The residue that stands out on this site is a phenylalanine near the target's C-terminus, in a short helical stretch where two more phenylalanines sit close by. It gives a binder a greasy patch to cover, but the patch is ringed by charged residues, so covering it with grease alone isn't enough. The target is an outer membrane lipoprotein-sorting protein from Chryseobacterium (the chain here may be one domain of it), and the binder is a 63-residue, three-helix miniprotein. Both the structures and the changes in binding are a prediction model's estimates, not measurements.

Target sequence: MKKLIPLFLVFTFINIFSQEYHFDYSIESQTNQIKPNKEKSVSTTFYDSKNNIHLQIDKYNDKLRGVIYDKDKNLRHSFKVTESKGFVTFEYIHTNDFNKEKHKDVANGDILEVNKIDSLQYQIIGYKNEKRTKKRFSALITLEKSKFNYLVIGIDHGKSDEMREKVKEFLDPNSIYAVKRIHIDYYSTGYSYDSSLKITNVDFSLKLPEKLTIKDFDFLGEFQD

Starting binder: MSKKDDPFYKELKRLYELAKKKKENAKQVDFLLRRIMNELGGPYSKDHEKLAKKIFKVIKKQK

This is the structural model for those sequences.
């Protein structure tokens, strides 16, 4: 017994390591909001093309903030972002853990329709019902050939993977495409946007601290300085 | 889980109260509503969808 316990402890060790996130491309969106009122904005999202991870950069009141969404782990990591002398720095703030927040996505019953409108131009409609009498969203996307083997459509919907695959059915399987422009109407709210997208190759990583600071979700508080 | 314990529903409700409190808040509420709906990745539940639509209607009346 005593000899077995020490040997077991020697071969069982706790691996303590910090999570590292790698990003290989970015999408810069220049958005013209149409409804509820006209407004222009710019945002940047960095993606890991091999994982379900992205880093959203937002600018609000001349302040930058970054958020990593680790969708598979249901974790949201917040960073303070500072630009200085041509450098961008990220300072970890805290993590929100949503593993206790499991809900049915109301969109699971939605019917997706993809129609070709023109060369590299497709309509995507999400219907709330099988009879296709009620829309959740409607979008018109324009594609372009790309170097990056990752098609991001950028529509907020629970069936984003199915949406991507349906669009790919119209495309040359030997070519790579990206969204160049999207017009979208969200009937769930009433929002309407027209966005131009620029994709670039990047290569950088962000490392979390060894011990995470877990905080309750306080979304409004993040924008109150 | 009840909707009052849902962290996104709580933030949407706080946003709705902010929107109703002062008309001057409409620009801030607009930005925050767009961002929180993006955080959700689309409608999470019918309750989230209904509340988000109420907030949007308040913003719309501000022009």
């Amino acid at each position: 017994m005593k000899k077995l316990i020490p040997l077991f402890l020697v071969f069982t060790f706790i691996n303590i390591f910090s999570q590292e996130y790698h990003f290989d491309y970015s999408i810069e969106s220049q958005t013209n909001q149409i409804k509820p009122n006209k407004e222009k904005s710019v945002s940047t999202t960095f993606y890991d093309s091999k994982n379900n991870i992205h880093l959203q950069i937002d600018k609000y009141n001349d302040k930058l903030r970054g958020v990593i969404y680790d969708k598979d782990k249901n974790l949201r990591h917040s960073f303070k972002v500072t630009e200085s002398k041509g450098f961008v720095t990220f300072e970890y703030i805290h993590t929100n853990d949503f593993n206790k927040e499991k809900h049915k996505d109301v969109a699971n019953g939605d019917i997706l329709e993809v129609n070709k409108i023109d060369s590299l131009q497709y309509q995507i409609i999400g219907y709330k019902n099988e009879k296709r009498t009620k829309k959740r969203f409607s979008a018109l996307i324009t594609l372009e050939k790309s170097k990056f083997n990752y098609l991001v459509i950028g529509i907020d919907h629970g069936k984003s993977d199915e949406m991507r695959e349906k669009v790919k059915e119209f495309l040359d399987p030997n070519s790579i495409y990206a969204v160049k422009r999207i017009h979208i109407d969200y009937y769930s709210t009433g929002y309407s946007y027209d966005s131009s997208l620029k994709i670039t190759n990047v290569d950088f990583s962000l490392k979390l601290p060894e011990k995470l600071t877990i905080k309750d979700f306080d979304f409004l508080g993040e924008f109150q300085d | 889980m009840s909707k009052k314990d849902d962290p996104f529903y709580k933030e949407l409700k706080r946003l709705y109260e902010l929107a109703k409190k002062k008309k001057e808040n409409a620009k801030q509420v607009d930005f925050l509503l767009r961002r929180i709906m993006n955080e959700l990745g689309g409608p999470y539940s019918k309750d989230h969808e209904k509340l988000a639509k109420k907030i949007f209607k308040v913003i719309k009346k501000q022009k």

That phenylalanine is the target's F219, with F217 and F223 as its neighbors. In the starting model, the binder's helix 1 lays P7 and F8 against the target's F98 and F217, while binder E11 hydrogen-bonds to the backbone of target F219 and L220. Helix 2 runs across the middle: binder L32, R35, I36 and E39 all touch target F219, and D30 and L33 reach target Y191. Helix 3 places binder F56 and I59 near target P36, and binder E49 pairs with target R136.

The first step combined two mutations, E11F in helix 1 and D30W in helix 2. Judged against the starting design, the E11F/D30W variant's predicted hold on the target was much looser. Binder E11 had been hydrogen-bonding to the backbone of target F219 and L220, and D30 to target Q33 and Y191. The model couldn't settle either new aromatic side chain into a position. Probably the site had no ready place for two large rings where small acids had been, though the pair can't be split. The starting design stayed the best design so far.

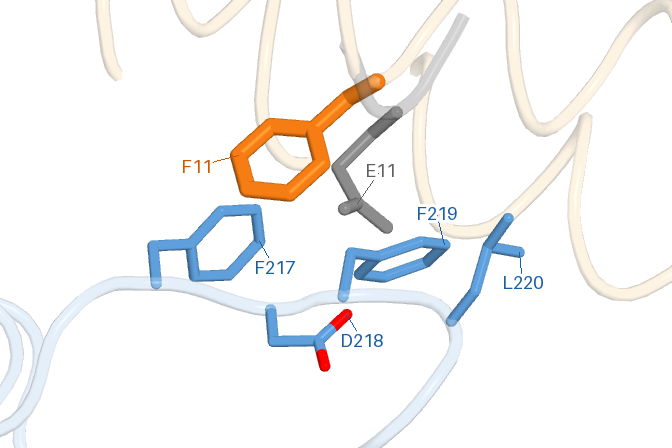
Binder E11F, old side chain gray and new one orange, with target F217, D218, F219 and L220 in blue. Dashes in these pictures mark polar contacts in a single prediction; the description keeps to bonds found in a majority of the models.

Next came E39R, near the end of helix 2. Entry type: variant. Change: E39R. Predicted verdict: neutral for binding. Binder E39 had a salt bridge with target R76, a hydrogen bond to target Y69, and contact with F219. R39 kept only the contact with Y69, since a positive side chain can't pair with a positive R76. Nearby, binder Y44 picked up a hydrogen bond to target D156, which may have made up for some of that. The best design so far didn't change.

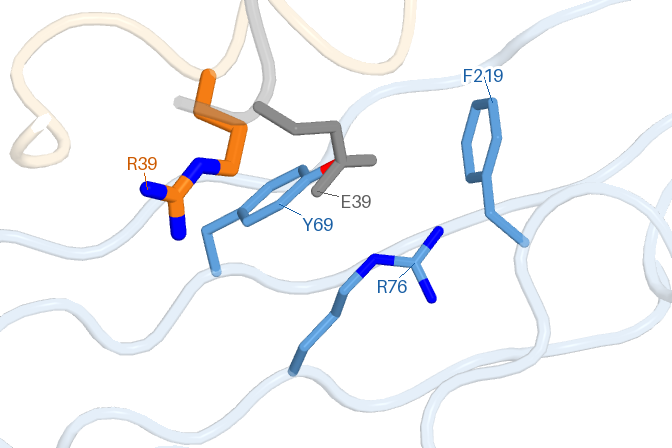
Binder E39R beside target Y69, R76 and F219.

The following step was K63Q, at the binder's C-terminal tail. With K63Q in the sequence, affinity was predicted to be higher. The lysine had only grazed target N37, while the glutamine rested properly against it. A likely reason is that a neutral, polar side chain suits a neutral, polar asparagine, but this is one small contact and shouldn't carry too much weight. K63Q was kept, so every step from here on includes Q63.

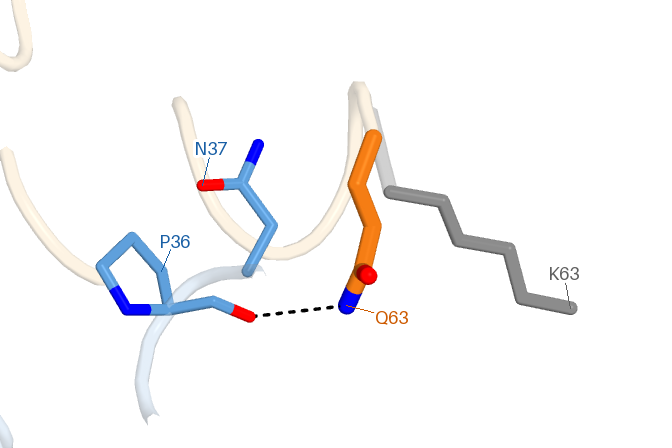
Binder K63Q next to target P36 and N37.

Then N38R, late in helix 2, was paired with Y44Q, in the loop before helix 3. A binder edited by N38R and Y44Q was expected to bind the target just as strongly. Binder N38 gave up its hydrogen bond to target D156, and R38 formed a salt bridge with target D58 instead. Q44 kept the backbone-to-backbone hydrogen bond with target V106 and moved its side-chain contact from V106 to H103. The simplest reading is that one polar contact was traded for another. Neither mutation was carried forward.

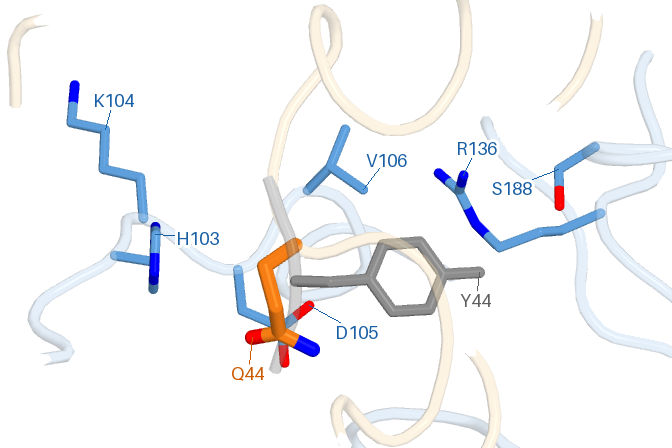
Binder Y44Q with target H103, K104, D105, V106, R136 and S188.

D30N came next, alone, in helix 2. D30N on the target: probable impairment, by the model's estimate. Binder D30 had hydrogen bonds to target Q33 and Y191, another to Y191 from its own backbone, and contact with P36. N30 held on only to Q33. Asparagine is nearly the same size as aspartate but has no charge, so the lost charge probably matters here, even with the target's own acidic E39 not far away. The best design so far kept D30.

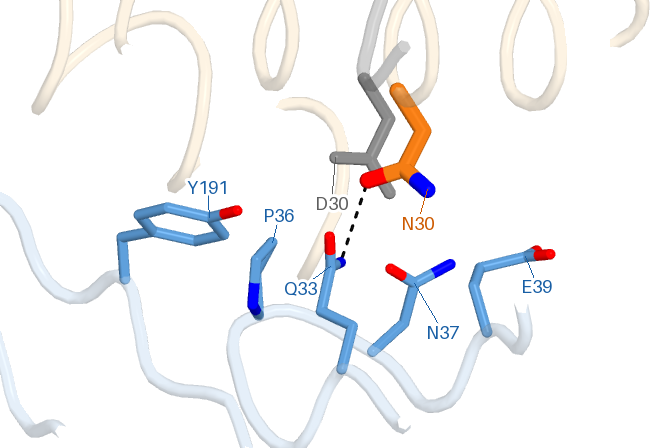
Binder D30N with target Q33, P36, N37, E39 and Y191.

I59T was tried in helix 3. Judged against the running best, the I59T variant's predicted hold on the target was much looser. Binder I59 had sat against target P36, and T59 made no lasting contact with the target at all. Threonine is smaller and more polar than isoleucine, so it probably covers a greasy proline poorly. Binder P7 also lost its contact with target F98, and D30 its hydrogen bond to Q33. I59 stayed.

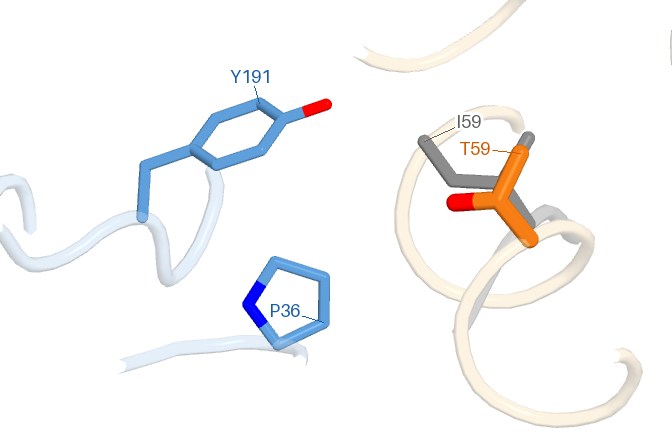
Binder I59T near target P36 and Y191.

The next step brought Y44Q back, this time with L40F at the end of helix 2. Entry type: variant. Change: L40F plus Y44Q. Predicted verdict: destabilizing for binding. Binder L40 had no steady contact with the target, while F40 reached target F217. The whole binder shifted, though, and P7 let go of target F98, E101 and F217. The larger ring may have forced that move, but the two mutations weren't separated here. Neither was kept.

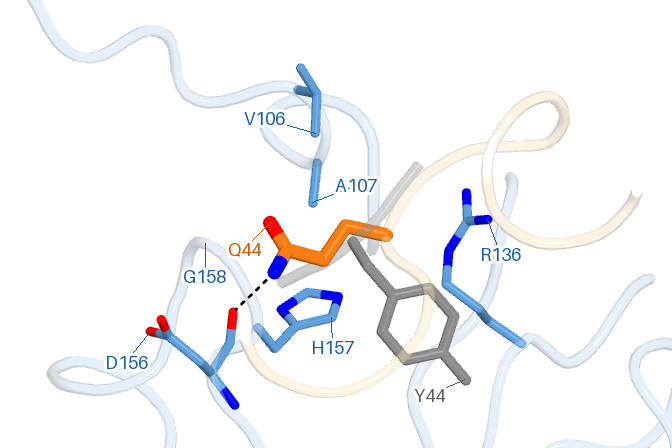
Binder Y44Q, with the old binder laid onto the new pose, near target V106, A107, R136, D156, H157 and G158.

L33A, in the middle of helix 2, was next. Once L33A was in the sequence, affinity was predicted to be much lower. Binder L33 had been resting on target Y191, and the alanine hardly reached it. That fits a simple loss of greasy bulk against an aromatic ring. Binder D30's backbone hydrogen bond to Y191 went too, along with F56's contact with target T189. L33 remained in the best design so far.

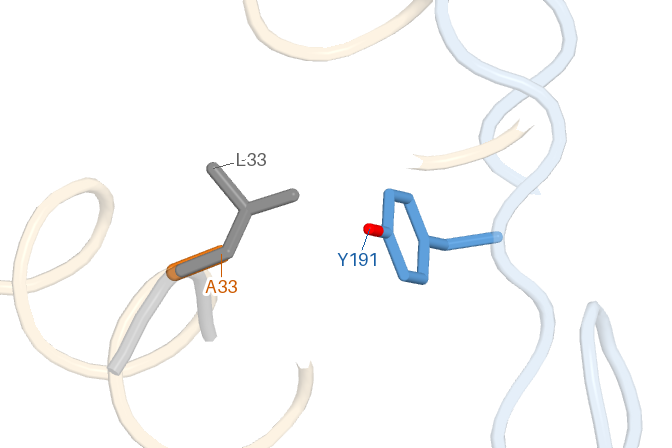
Binder L33A and target Y191.

After that, P43E in the loop was combined with E49Q in helix 3. Edited by P43E and E49Q, the binder was expected to bind the target far less strongly. Binder P43 had sat against target D105, and E43 only skimmed D105 and H103. Binder E49 had a salt bridge with target R136, which Q49 reduced to a hydrogen bond, while its contacts with V106 and S188 disappeared. Losing a charge opposite an arginine is a plausible cost, but the drop can't be assigned to either mutation. Both were dropped.

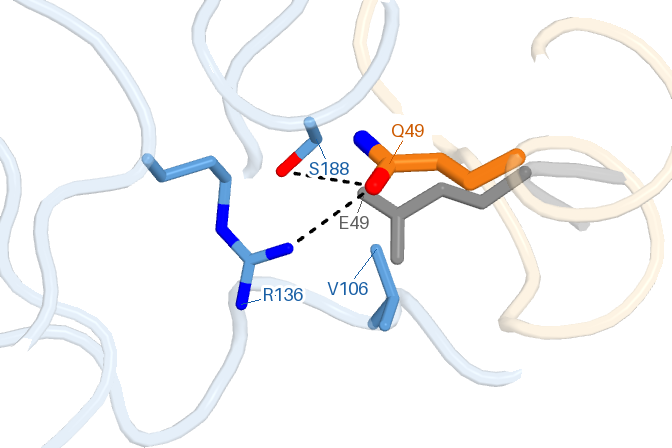
Binder E49Q with target V106, R136 and S188.

The next step paired D30S in helix 2 with S45R in the loop. D30S plus S45R on the target: probable impairment, as modelled. S30 kept a hydrogen bond to target Q33 but lost everything D30 had offered Y191 and P36, much as N30 had. R45 did no more than brush target V106. Serine is both smaller than aspartate and uncharged, which may explain the loss, though S45R could have contributed. The best design so far was unchanged.

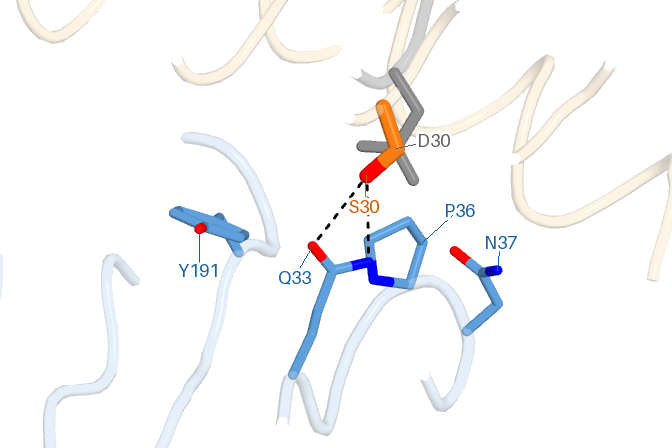
Binder D30S with target Q33, P36, N37 and Y191.

Then E11D in helix 1 was tried together with F56L in helix 3. Judged against the running best, the E11D/F56L variant's predicted hold was far looser. D11 kept a hydrogen bond to the backbone of target F219 but lost the one to L220, along with its contacts with F217, D218 and F219. L56 still touched target P36, T189 and Y191, but not K35 or G190. Aspartate is one carbon shorter than glutamate, so reduced reach is a fair guess at 11. How much each mutation cost is unknown, and neither was kept.

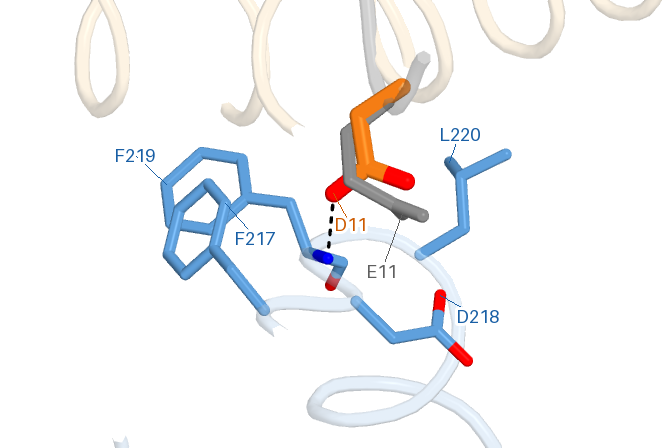
Binder E11D with target F217, D218, F219 and L220.

R35Y, in helix 2, followed. Entry type: variant. Change: R35Y. Predicted verdict: destabilizing for binding. Binder R35 had a salt bridge with target D58, a hydrogen bond to Y69, and contacts with Q56 and F219. Y35 kept F219 and added F223, but it could offer D58 only a hydrogen bond. More aromatic contact probably didn't repay the lost positive charge. R35 stayed.

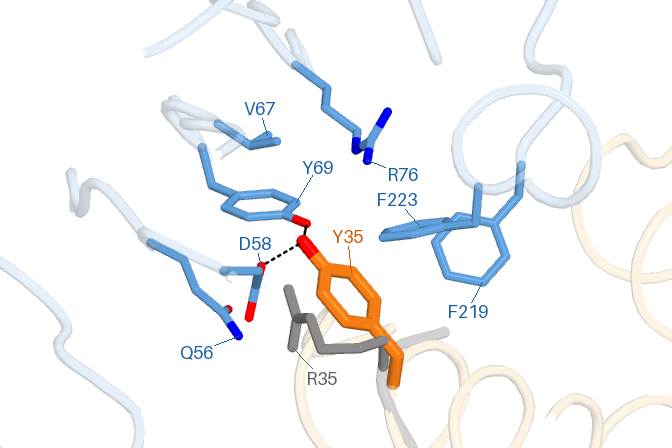
Binder R35Y with target Q56, D58, V67, Y69, R76, F219 and F223.

L32M came next, also in helix 2. With L32M in the sequence, affinity was predicted to be unchanged. Binder L32 had been touching target F219 and F223, and M32 kept both and added L220. Both side chains are greasy and similar in size, so an even swap makes sense. Binder E39 lost its contact with F219 along the way. The mutation wasn't carried forward.

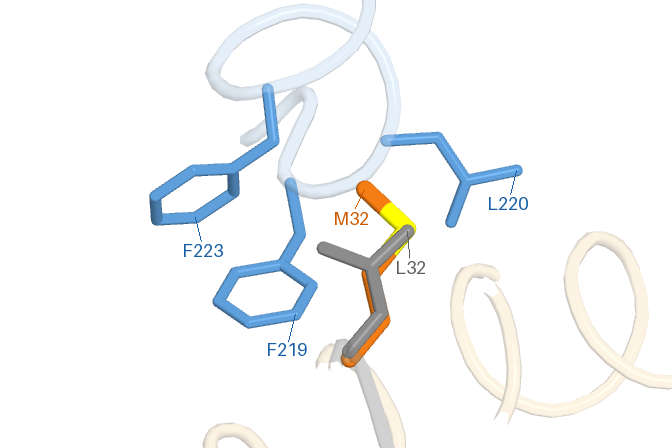
Binder L32M with target F219, L220 and F223.

The following step joined L33V in helix 2 with Y44Q in the loop. A binder edited by L33V and Y44Q was expected to bind the target more strongly. V33 still rested on target Y191, as L33 had. Q44 again kept its backbone-to-backbone hydrogen bond with target V106 and moved its side chain onto H103. Binder G41 added a backbone-to-backbone hydrogen bond with target G158, while R34 lost its contacts with Q33 and Y191. Valine is evidently still greasy enough for Y191, but the contacts don't show which mutation brought the gain. Both were kept, so V33 and Q44 joined Q63 in the best design so far.

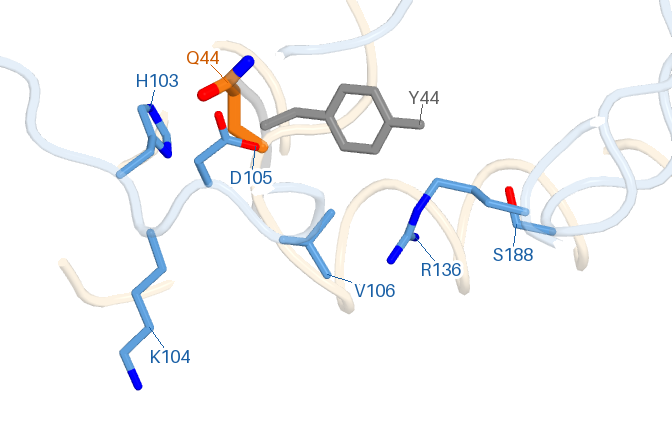
Binder Y44Q, tried with L33V, near target H103, K104, D105, V106, R136 and S188.

D30N was then tested again, on this new background. D30N on the target: probable impairment, as predicted. Binder D30 now had hydrogen bonds to target Q33 and Y191 and contacts with Q33, P36 and Y191. N30 again kept only the hydrogen bond to Q33, and V33 came away from Y191. The result matches the earlier D30N, which supports the idea that the negative charge matters. D30 stayed.

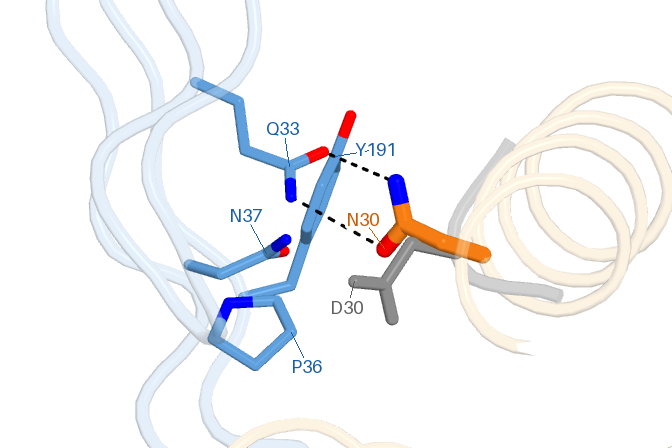
Binder D30N with target Q33, P36, N37 and Y191.

The next step put D30N together with K3I, in the loop before helix 1. Judged against the running best, the K3I/D30N variant's predicted hold was far looser. N30 behaved as before, keeping Q33 and losing Y191 and P36. Residue 3 made no steady contact with the target as lysine or as isoleucine. The drop was larger than for D30N alone, so K3I may have added to it, but the contacts don't show how. Neither was kept.

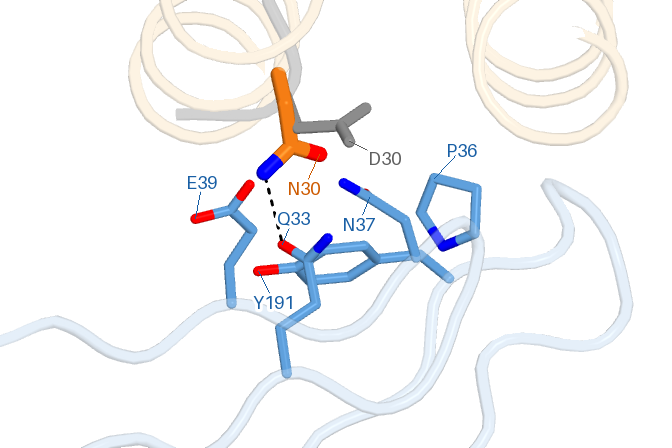
Binder D30N, tried with K3I, near target Q33, P36, N37, E39 and Y191.

F56V, in helix 3, was up next. Entry type: variant. Change: F56V. Predicted verdict: strongly destabilizing for binding. Binder F56 had been lying against target K35, P36, G190 and Y191. V56 still touched the last three but not K35. Valine is much smaller and has no ring, so it probably covers this patch too thinly. Binder D30 also lost its contacts with Q33 and Y191. F56 stayed.

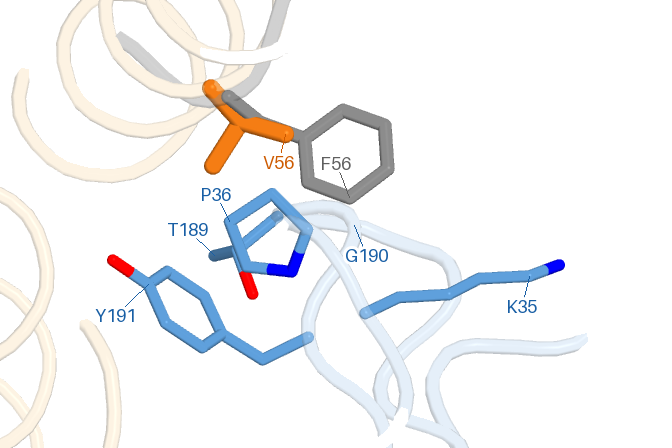
Binder F56V with target K35, P36, T189, G190 and Y191.

Then came M37I, late in helix 2. With M37I in the sequence, affinity was predicted to be lower. Binder M37 had only grazed target D156, and I37 did the same, so the contacts don't explain the loss. M37 was retained.

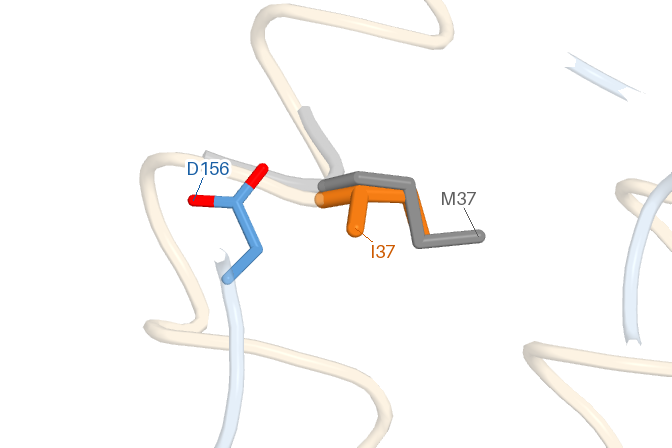
Binder M37I near target D156.

That leaves the design with L33V, Y44Q and K63Q as the best overall, and it is predicted to bind better than the start.

Final binder: MSKKDDPFYKELKRLYELAKKKKENAKQVDFLVRRIMNELGGPQSKDHEKLAKKIFKVIKKQQ

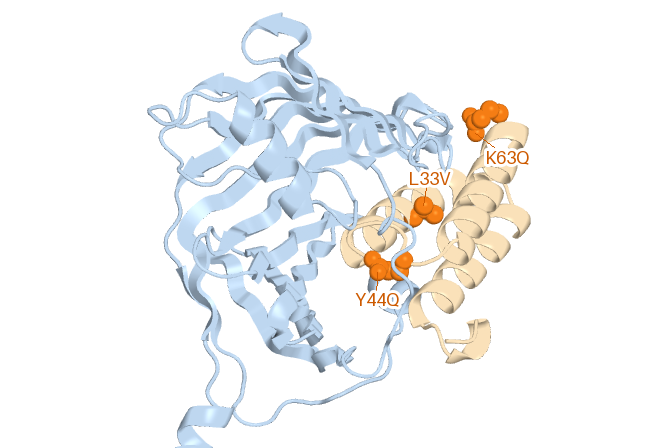
The whole final complex, target pale blue and binder pale orange, with the side chains that differ from the start shown as orange spheres.

So what does this target want from a binder? The predictions favor a greasy strip with charges placed around it. Against target Y191 and P36, they favor a full aromatic ring at binder 56 and a greasy side chain at 59. Position 33 needs some greasy bulk: alanine was too small, while valine was accepted alongside Y44Q. Over target F219 and F223, leucine or methionine at 32 looks equally good.

Among the charged positions, D30 has the clearest support. Asparagine lowered predicted binding on two backgrounds, and no replacement tried there helped. R35, facing target D58, should stay positive. E11 and E49 are worth keeping as well, but their mutations were only tested in pairs, so that advice is weaker. The E39 salt bridge with target R76 looks dispensable, since arginine there cost nothing overall.

At the edges, glutamine at 63 is favored next to target N37, and glutamine at 44 is at least compatible with a better design. The things to avoid are trimming the greasy contacts on Y191 and P36, neutralizing D30, and swapping R35's charge for a ring. Be wary, too, of positions like M37 that barely touch the target: a mutation there can still lower predicted binding for reasons the contacts don't show.